Designing a minibinder against a Rhodococcus SnoaL-like protein

The target is a SnoaL-like domain-containing protein from Rhodococcus: MIGTHSITETSLGGDTERFLAFVSPEVVVEEPEFLSYGGKYQGFAGFQELFATLASKFDLAGMTVDRLVVDGDYVCAFGRVPILGGDDLVSFAERSIFENGKVTNFRVYLYDTGDLGVGRDPERLVL

The starting design is a minibinder of 93 residues: SEKKPLLNFFLIIFITIYVHRRNKSGNNISADEPSKKGIELWKKVSEVVDENEEHVDEVLDLISDVLEAADDPEAQEKALDKLEKRLKELLKQ

Modelled complex:
Amino acid sequence: MIGTHSITETSLGGDTERFLAFVSPEVVVEEPEFLSYGGKYQGFAGFQELFATLASKFDLAGMTVDRLVVDGDYVCAFGRVPILGGDDLVSFAERSIFENGKVTNFRVYLYDTGDLGVGRDPERLVL
Amino acid sequence: SEKKPLLNFFLIIFITIYVHRRNKSGNNISADEPSKKGIELWKKVSEVVDENEEHVDEVLDLISDVLEAADDPEAQEKALDKLEKRLKELLKQ
């Protein structure tokens, strides 16, 4: 059991649970495998874990979205996010898949990793 | 604002859902309309967080109303108008 607290109890308040109503409890978020935090994050507990990790590495307050494209149940958001503590700006795409009106999968793609470190050998993968 | 990192984490999800719903409703005038509107909403919400943090929870409730009305185009448009009107009011303060 992953605690009695949801992401909403560590987040913007009680009503943020309404956003999760449109996300499947079986959702999987896929981060690039070559990142130190890469892999799959399952369900709402996975969202909490991922948010904590992302907040430790990115300046999420500086994140922007440039464009969204949609084709049926596929939506892709293109944006940029600064690396925390530096000037590097990482370009990303986040592809979402909808099933029965809910998001079941997010997959993140990175154009440039900067100095985030990747995989099991950060020195090799950063280059 | 202390809430902005968490807000941006959820806001990308919000505008993704919004664009999907608007596309499925068939109310698009062009392929770019939902993307432009979603990004406009993002920017305005982000600005309220920076300038009117005490009203952030109210804005999040209005966003939720837009999402909950997704299967009724007329109700969704009314909820969107309410959200946009309120954002405009808050940004004048």
């Amino acid at each position: 059991m992953i605690g009695t607290h949801s992401i909403t109890e560590t987040s913007l308040g009680g009503d943020t649970e309404r956003f999760l109503a449109f996300v499947s409890p079986e959702v999987v978020v896929e981060e690039p495998e070559f990142l130190s935090y890469g892999g799959k994050y399952q369900g709402f507990a996975g969202f909490q874990e991922l948010f904590a990790t992302l907040a430790s590495k990115f300046d999420l307050a500086g994140m922007t979205v440039d464009r969204l494209v949609v084709d049926g149940d596929y939506v892709c958001a293109f944006g940029r996010v600064p690396i925390l503590g530096g000037d590097d700006l990482v370009s990303f795409a986040e592809r979402s898949i909808f099933e029965n009106g809910k998001v079941t999968n997010f997959r993140v793609y990175l154009y440039d990793t900067g100095d985030l470190g990747v995989g099991r050998d950060p020195e090799r993968l950063v280059l | 604002s202390e809430k902005k990192p968490l807000l941006n984490f959820f806001l990308i999800i919000f505008i993704t859902i919004y664009v999907h719903r608007r596309n499925k409703s068939g109310n698009n005038i062009s392929a770019d309309e939902p993307s432009k509107k979603g990004i406009e909403l993002w920017k305005k919400v982000s600005e309220v967080v920076d300038e009117n943090e005490e009203h952030v929870d109210e804005v999040l409730d209005l966003i939720s109303d837009v999402l909950e009305a997704a299967d009724d185009p007329e109700a969704q448009e009314k909820a969107l108008d309410k959200l946009e009107k309120r954002l405009k009011e808050l940004l004048k303060q």

The site is a largely hydrophobic surface formed by the target's helices and strands. Binder helix 1 runs along it, from target Leu60, Ala61 and Phe51 at one end, past Phe92, Val75 and Phe98, to the loop residue Asp73. Helix 2 lies against the target strand from Val65 to Leu68, and helix 3 covers target Phe19 and Phe22. All structures and binding outcomes here are computed predictions, and none comes from an experiment. Each trial is built on and compared with the working design, meaning the best so far.

Trial 1. I17V and L60N alter binder Ile17, which rests on target Phe22 and Phe98, and binder Leu60, which rests on target Phe19. Predicted affinity decreases, and neither is kept. Val17 retains its partners, but Asn60 hardly reaches Phe19. A polar amide is a poor cover for an aromatic ring and is the likelier cause, although the smaller valine may contribute.

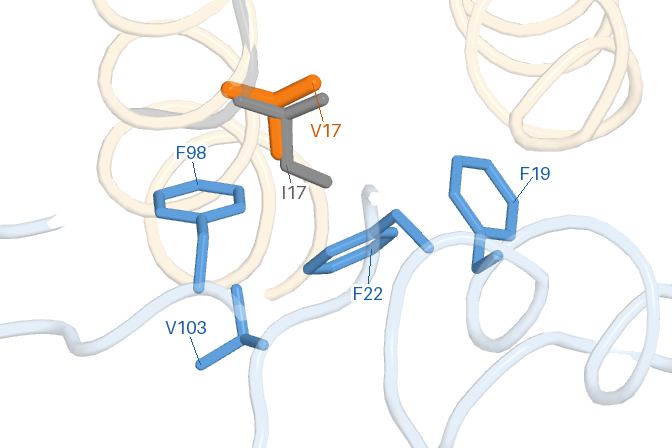
I17V near target Phe19, Phe22 and Phe98, with the old side chain gray, the new one orange and target residues blue. These views use one predicted model apiece and draw its polar contacts as dashes; only those that persist from model to model count as bonds in the text.

Trial 2. K24R and I39R replace binder Lys24, salt-bridged to target Asp73, and binder Ile39, which lies along target Val65 to Leu68. The variant is predicted to bind more weakly and is dropped. Arg24 finds no lasting partner, and Arg39 only skims the strand. Either loss could matter, and a new positive charge beside target Arg67 is probably unhelpful too.

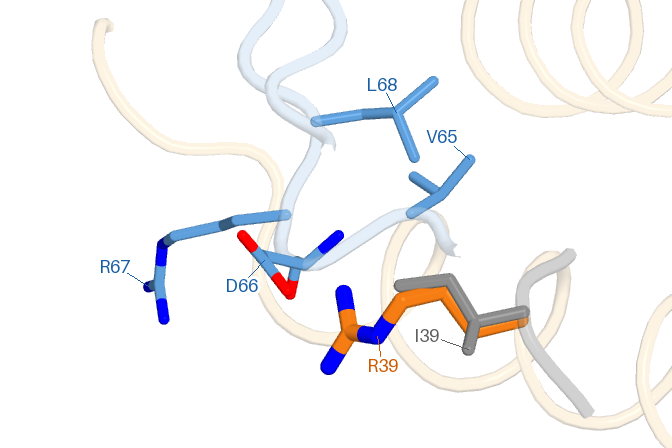
I39R beside target Val65, Asp66, Arg67 and Leu68.

Trial 3. N8Q lengthens binder Asn8, which hydrogen-bonds to the backbone of target Leu60 and Ala61, while L67A trims binder Leu67, which covers target Phe19 and Phe22. Predicted binding is about the same, so the working design stands. Gln8 bonds to the target backbone at Ala61 and Met63, and Ala67 sits against target Ala21 and Phe22. Binder Phe14 and Ile63 also pick up Phe22, perhaps compensating for the missing leucine.

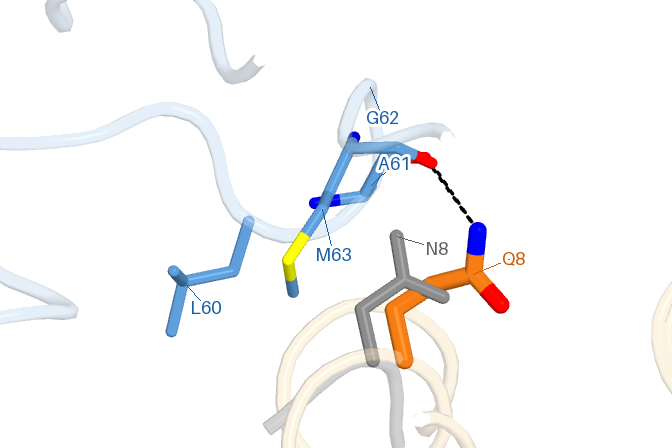
N8Q beside the target segment from Leu60 to Met63.

Trial 4. K4F and E68Q change binder Lys4, in contact with target Ala61, and binder Glu68, which grazes target Phe22. The pair is disfavored by the calculation and set aside. Phe4 and Gln68 touch what their predecessors did, and contact with target Leu60 passes from binder Pro5 to Phe9. These small shifts do not explain the result.

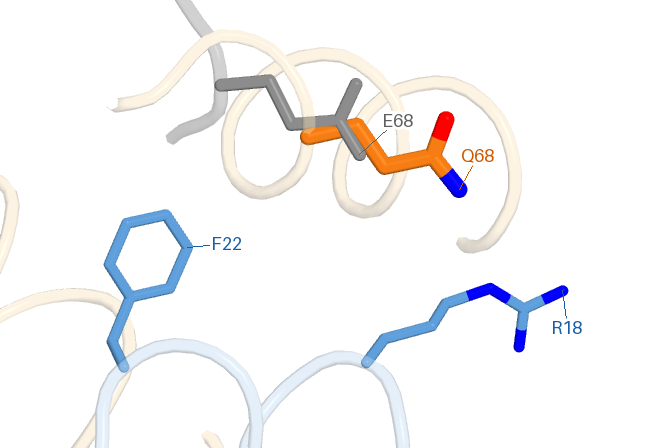
E68Q with target Arg18 and Phe22.

Trial 5. K3E reverses the charge of binder Lys3, which has no stable target partner, and L6G removes the side chain of binder Leu6 from target Leu12 and Phe51. Predicted affinity decreases sharply, and both are discarded. Glu3 merely brushes target Thr4 and Ile7, as Gly6 does target Thr8 and Phe51. Glycine gives up hydrophobic packing and may loosen the helix, but the charge reversal could be just as responsible.

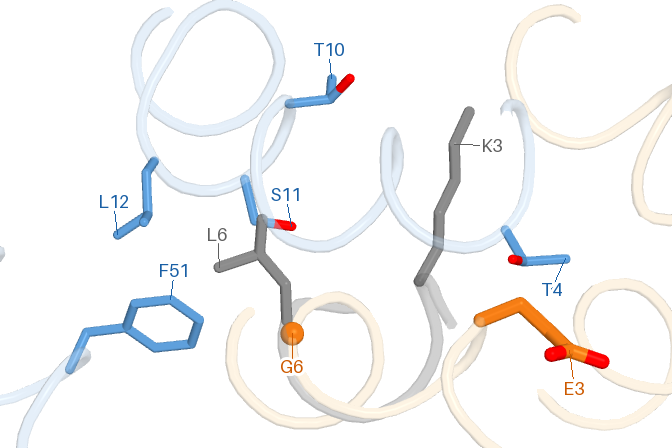
L6G and K3E near target Thr4, Leu12 and Phe51.

Trial 6. I63T and L67F act on helix 3, where binder Ile63 touches target Phe19 and binder Leu67 touches target Phe19 and Phe22. Predicted binding is weaker, leaving the working design as it is. Both new residues keep those partners, but helix 1 contacts rearrange, with binder Ile13 trading target Phe47 for Phe22. The larger ring may crowd this patch, or threonine may be too polar for it.

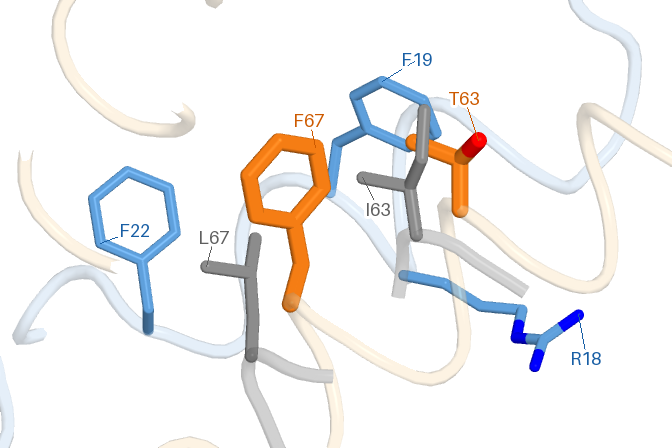
L67F and I63T near target Phe19 and Phe22, with the old binder laid onto the new pose.

Trial 7. K4W replaces binder Lys4 beside target Ala61. H20I replaces binder His20, which hydrogen-bonds to target Asp73 and lies against Val75 and Phe98. This variant is predicted to bind far worse and is not kept. Trp4 still meets Ala61, and Ile20 holds the hydrophobic contacts but loses Asp73. The missing hydrogen bond is a plausible cause, though an aromatic residue at binder position 4 also accompanies the decline in trial 4.

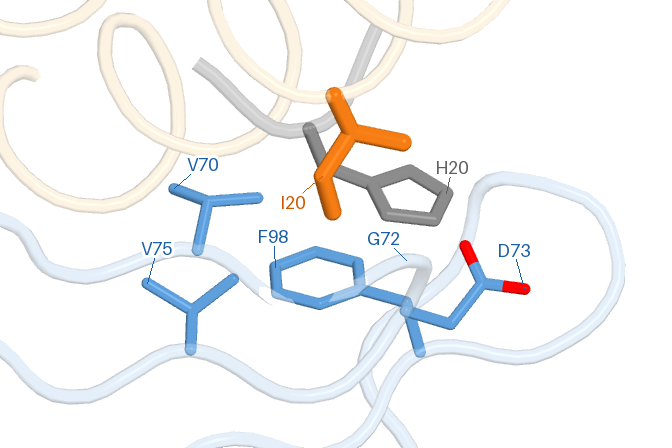
H20I among target Asp73, Val75 and Phe98.

Trial 8. I12L reshapes binder Ile12, which sits on target Val65, Ala77 and Phe92, and D61S replaces binder Asp61, in marginal contact with target Arg18. Predicted affinity increases, and both substitutions enter the working design. Binder Leu12 now rests on target Met63 and Phe92, while Ser61 hydrogen-bonds to Arg18. Leucine generally suits a helix better than isoleucine and may fit this hollow better, but its effect cannot be separated from that of the new bond.

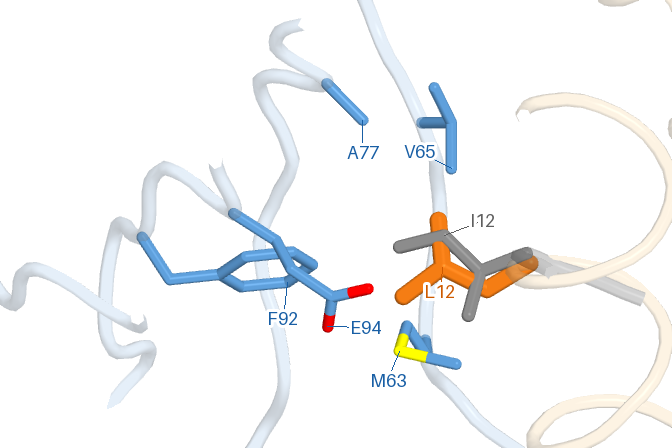
I12L among target Met63, Val65, Ala77 and Phe92.

Trial 9. A31K changes binder Ala31, which makes no persistent contact, and L60F enlarges binder Leu60, now against target Leu12, Asp15 and Phe19. Predicted affinity is essentially unchanged, and the pair is not adopted. Lys31 has no steady partner either, while Phe60 keeps the leucine's contacts and adds target Thr16. There seems to be room for a ring here, without an evident benefit.

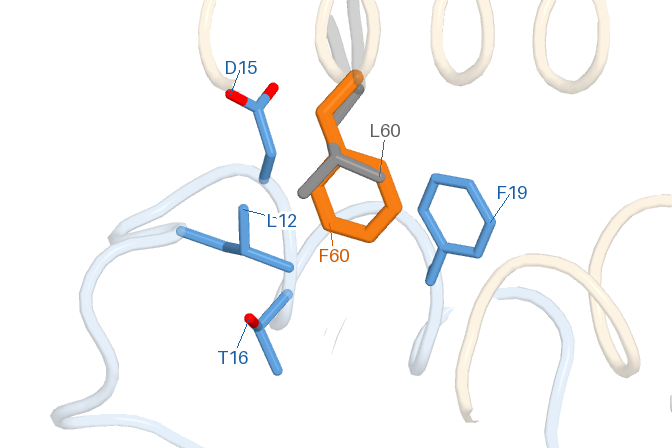
L60F against target Leu12, Asp15, Thr16 and Phe19.

Trial 10. R21Y replaces binder Arg21, which touches target Phe22 and bonds to the backbone of Gly101. L60H replaces binder Leu60 on target Leu12, Asp15 and Phe19. The calculation disfavors the combination, so it is dropped. Tyr21 preserves the arginine's interactions, but His60 exchanges target Leu12 for Thr16, and the salt bridge from binder Lys24 to target Asp73 disappears. Together with trial 1, this suggests that binder position 60 prefers a nonpolar side chain.

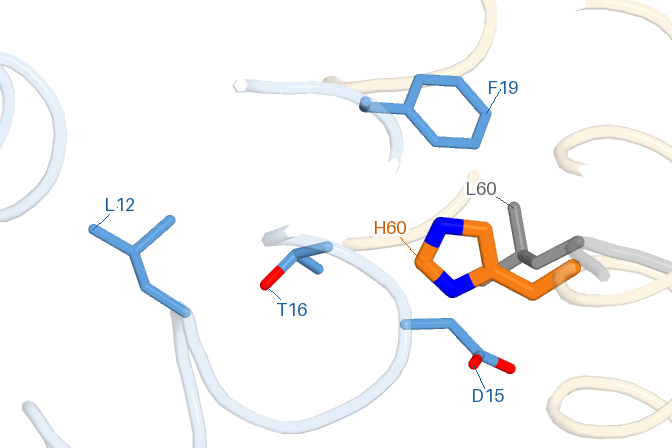
L60H with target Leu12, Asp15, Thr16 and Phe19.

Trial 11. L6H and L67E put polar groups in place of binder Leu6, on target Ile7, Leu12 and Phe51, and binder Leu67, on target Phe19 and Phe22. The variant is predicted to bind about as well, and the working design stays. His6 keeps Phe51 and bonds to the backbone of target Gly13, while Glu67 lies on target Ala21 and Phe22. The pose shifts, bringing binder Phe9 onto target Phe19 and binder Phe10 onto target Arg18 and Phe22, which may offset the lost leucines.

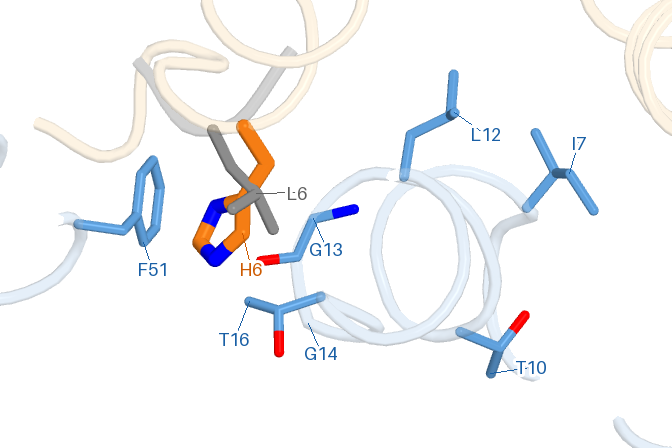
L6H near target Ile7, Leu12, Gly13 and Phe51.

Trial 12. I39M changes binder Ile39, here against target Arg67 and Leu68, and D65N neutralizes binder Asp65, salt-bridged to target Arg18. Predicted binding hardly changes, and neither is carried forward. Met39 spans target Val65 to Leu68, and Asn65 holds Arg18 through a hydrogen bond. Each plausibly does enough of its predecessor's job.

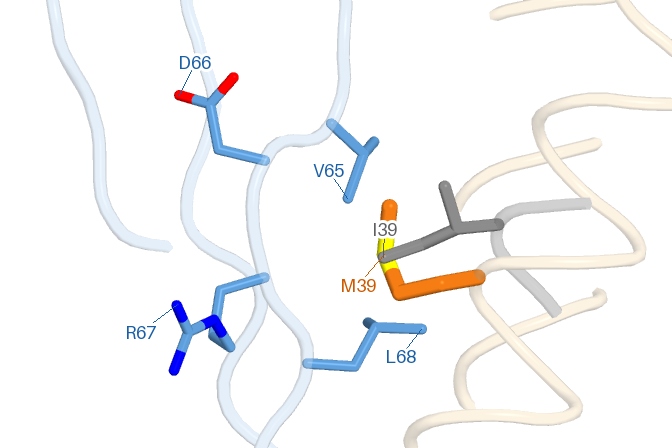
I39M along the target strand from Val65 to Leu68.

Trial 13. D65A removes the binder carboxylate that pairs with target Arg18, and L67W enlarges binder Leu67 over target Phe19 and Phe22. Predicted affinity decreases, and the pair is discarded. Ala65 has no lasting contact, and although Trp67 keeps both rings, its neighbor Glu68 loses target Phe22. The lost salt bridge may account for this, as may the bulk at binder position 67, echoing trial 6.

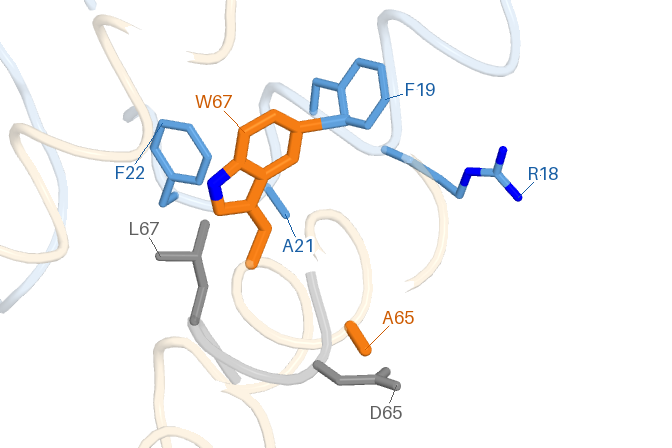
L67W and D65A near target Arg18, Phe19 and Phe22.

Trial 14. K3E, at the unengaged binder Lys3, comes with V19F, where binder Val19 sits on target Leu68 and Val70. Predicted binding is much weaker, and neither is retained. Glu3 grazes target Leu12, Phe19 of the binder spreads over target Leu68 to Val70, and binder Ile39 loses Leu68. The ring may wedge helix 2 away from the strand, but K3E also figures in the large drop of trial 5, so the cause is uncertain.

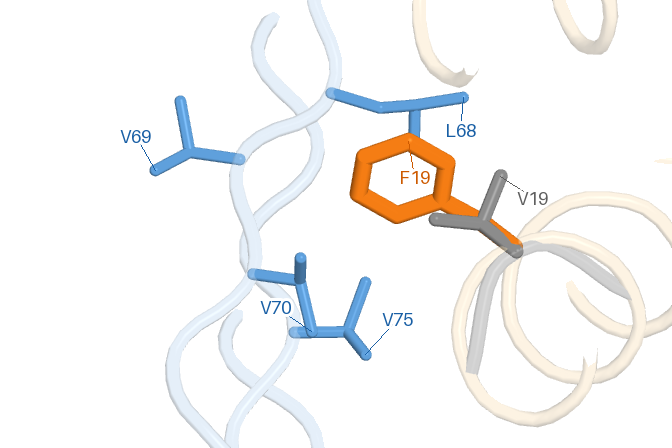
V19F against target Leu68, Val69, Val70 and Val75.

Trial 15. H20Y replaces binder His20, bonded to target Asp73 and lying on Val75 and Phe98, and N23Y replaces binder Asn23 on target Val70. The variant is predicted to bind more tightly and becomes the working design. Tyr20 preserves both the hydrogen bond and the packing. Tyr23 covers Val70, which gains binder Ala31 as a partner and loses binder Val19. The larger rings probably bury more hydrophobic surface, though neither can be credited alone.

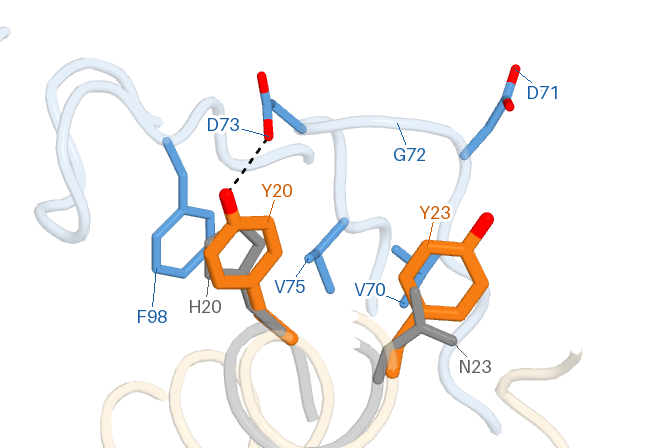
H20Y and N23Y with target Val70, Asp73, Val75 and Phe98.

Trial 16. E2M changes binder Glu2, a loop residue with no regular partner, and L60F again enlarges binder Leu60, on target Leu12 and Phe19. Predicted affinity stays about level, so both are left out. Met2 reaches target Phe51, and Phe60 adds target Asp15 and Thr16. The contacts alone do not explain why the wider interface brings no gain.

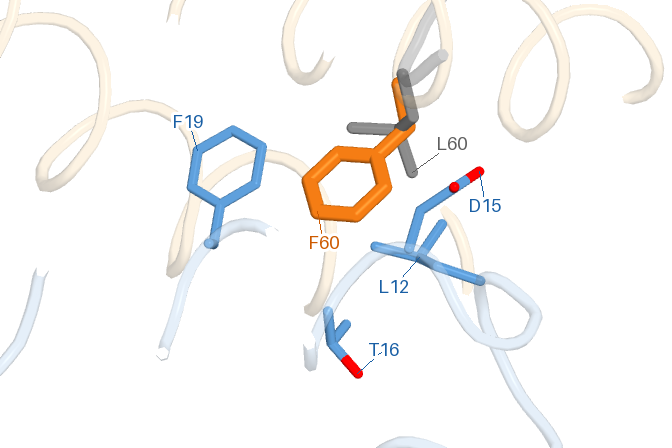
L60F beside target Leu12, Asp15, Thr16 and Phe19.

Trial 17. T16Q lengthens binder Thr16, on target Val75 and Phe98, and S35Q lengthens binder Ser35, bonded to the backbone of target Leu68. The calculation shows no clear preference, and the working design is unchanged. Gln16 hydrogen-bonds to target Glu94 and Ser96, and Gln35 to the backbone of target Val70, but binder Asp32 loses its salt bridge to target Arg67. That loss and the cost of burying amides may cancel the new bonds.

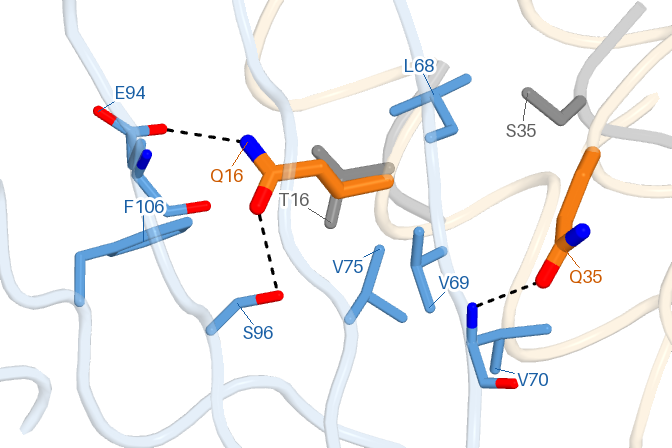
T16Q and S35Q near target Leu68, Val70, Glu94 and Ser96.

Trial 18. V19F enlarges binder Val19 on target Leu68, and Y20L replaces binder Tyr20, which bonds to target Asp73 and covers Val75 and Phe98. The pair is strongly disfavored by the calculation and is dropped. The binder can no longer be placed reliably, so there are no new contacts to read. Crowding at position 19 and loss of the hydrogen-bond donor at 20 would fit trials 14 and 7, respectively.

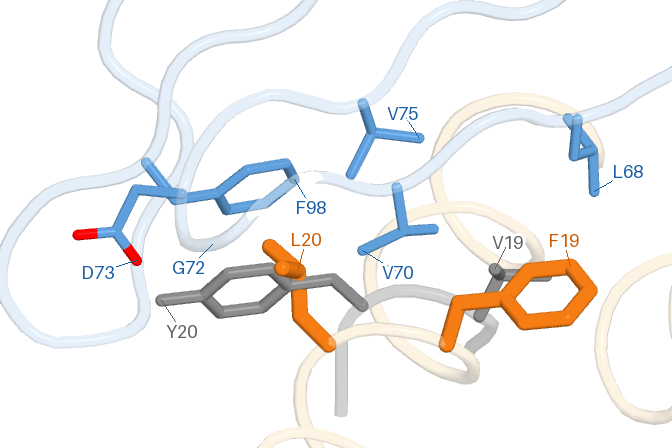
Y20L and V19F with target Leu68, Val70, Asp73 and Phe98.

Trial 19. L6Y changes binder Leu6, on target Leu12 and Phe51, and Y23K changes binder Tyr23, on target Val70. The variant is predicted to bind worse and is not adopted. Tyr6 keeps its partners and adds target Ile7. Lys23 still touches Val70, but binder Ala31 no longer does. Lysine may cover that valine less well than a ring, although tyrosine at position 6 could also carry a cost.

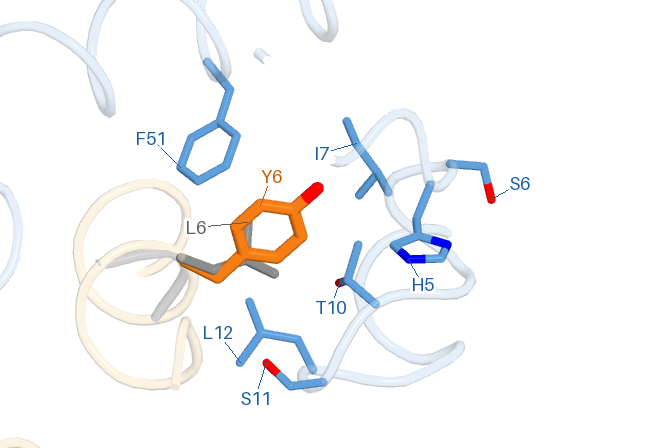
L6Y near target Ile7, Leu12 and Phe51.

The best design overall comes from trial 15. It carries I12L, D61S, H20Y and N23Y, and is predicted to bind far better than the start, with a confidently modelled interface: SEKKPLLNFFLLIFITIYVYRRYKSGNNISADEPSKKGIELWKKVSEVVDENEEHVDEVLSLISDVLEAADDPEAQEKALDKLEKRLKELLKQ

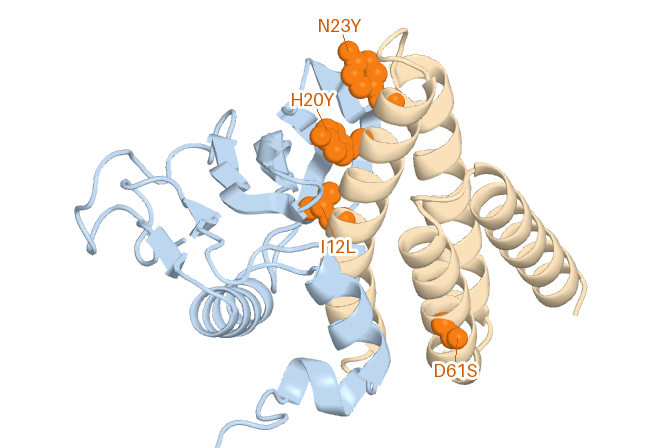
The final complex, with the target pale blue, the binder pale orange and the side chains that differ from the start as orange spheres.

Because substitutions come in pairs, the preferences of individual positions remain inferences. The predictions favor a mostly hydrophobic helix 1 held by polar contacts near either end: binder Asn8 to the target backbone at Leu60 and Ala61, and binder Tyr20 and Lys24 to target Asp73. Binder position 20 does best with a ring that both packs and donates a hydrogen bond, accompanied by tyrosine at 23 over target Val70, a compact valine at 19 and leucine at 12 against target Met63 and Phe92. The flanking helices are best served by nonpolar side chains at binder position 39, on the target strand, and at 60, on target Phe19, with acidic or hydrogen-bonding residues facing target Arg18.

The predictions argue against a purely aliphatic residue at binder position 20, phenylalanine at 19, glycine at 6 and glutamate at 3, each of which appears in a large decline. They also disfavor variants with aromatic residues at 4 or 67, polar residues at 60, or arginines at 24 and 39. Binder position 67 otherwise appears tolerant, and extra contacts or hydrogen bonds do not by themselves make predicted binding stronger.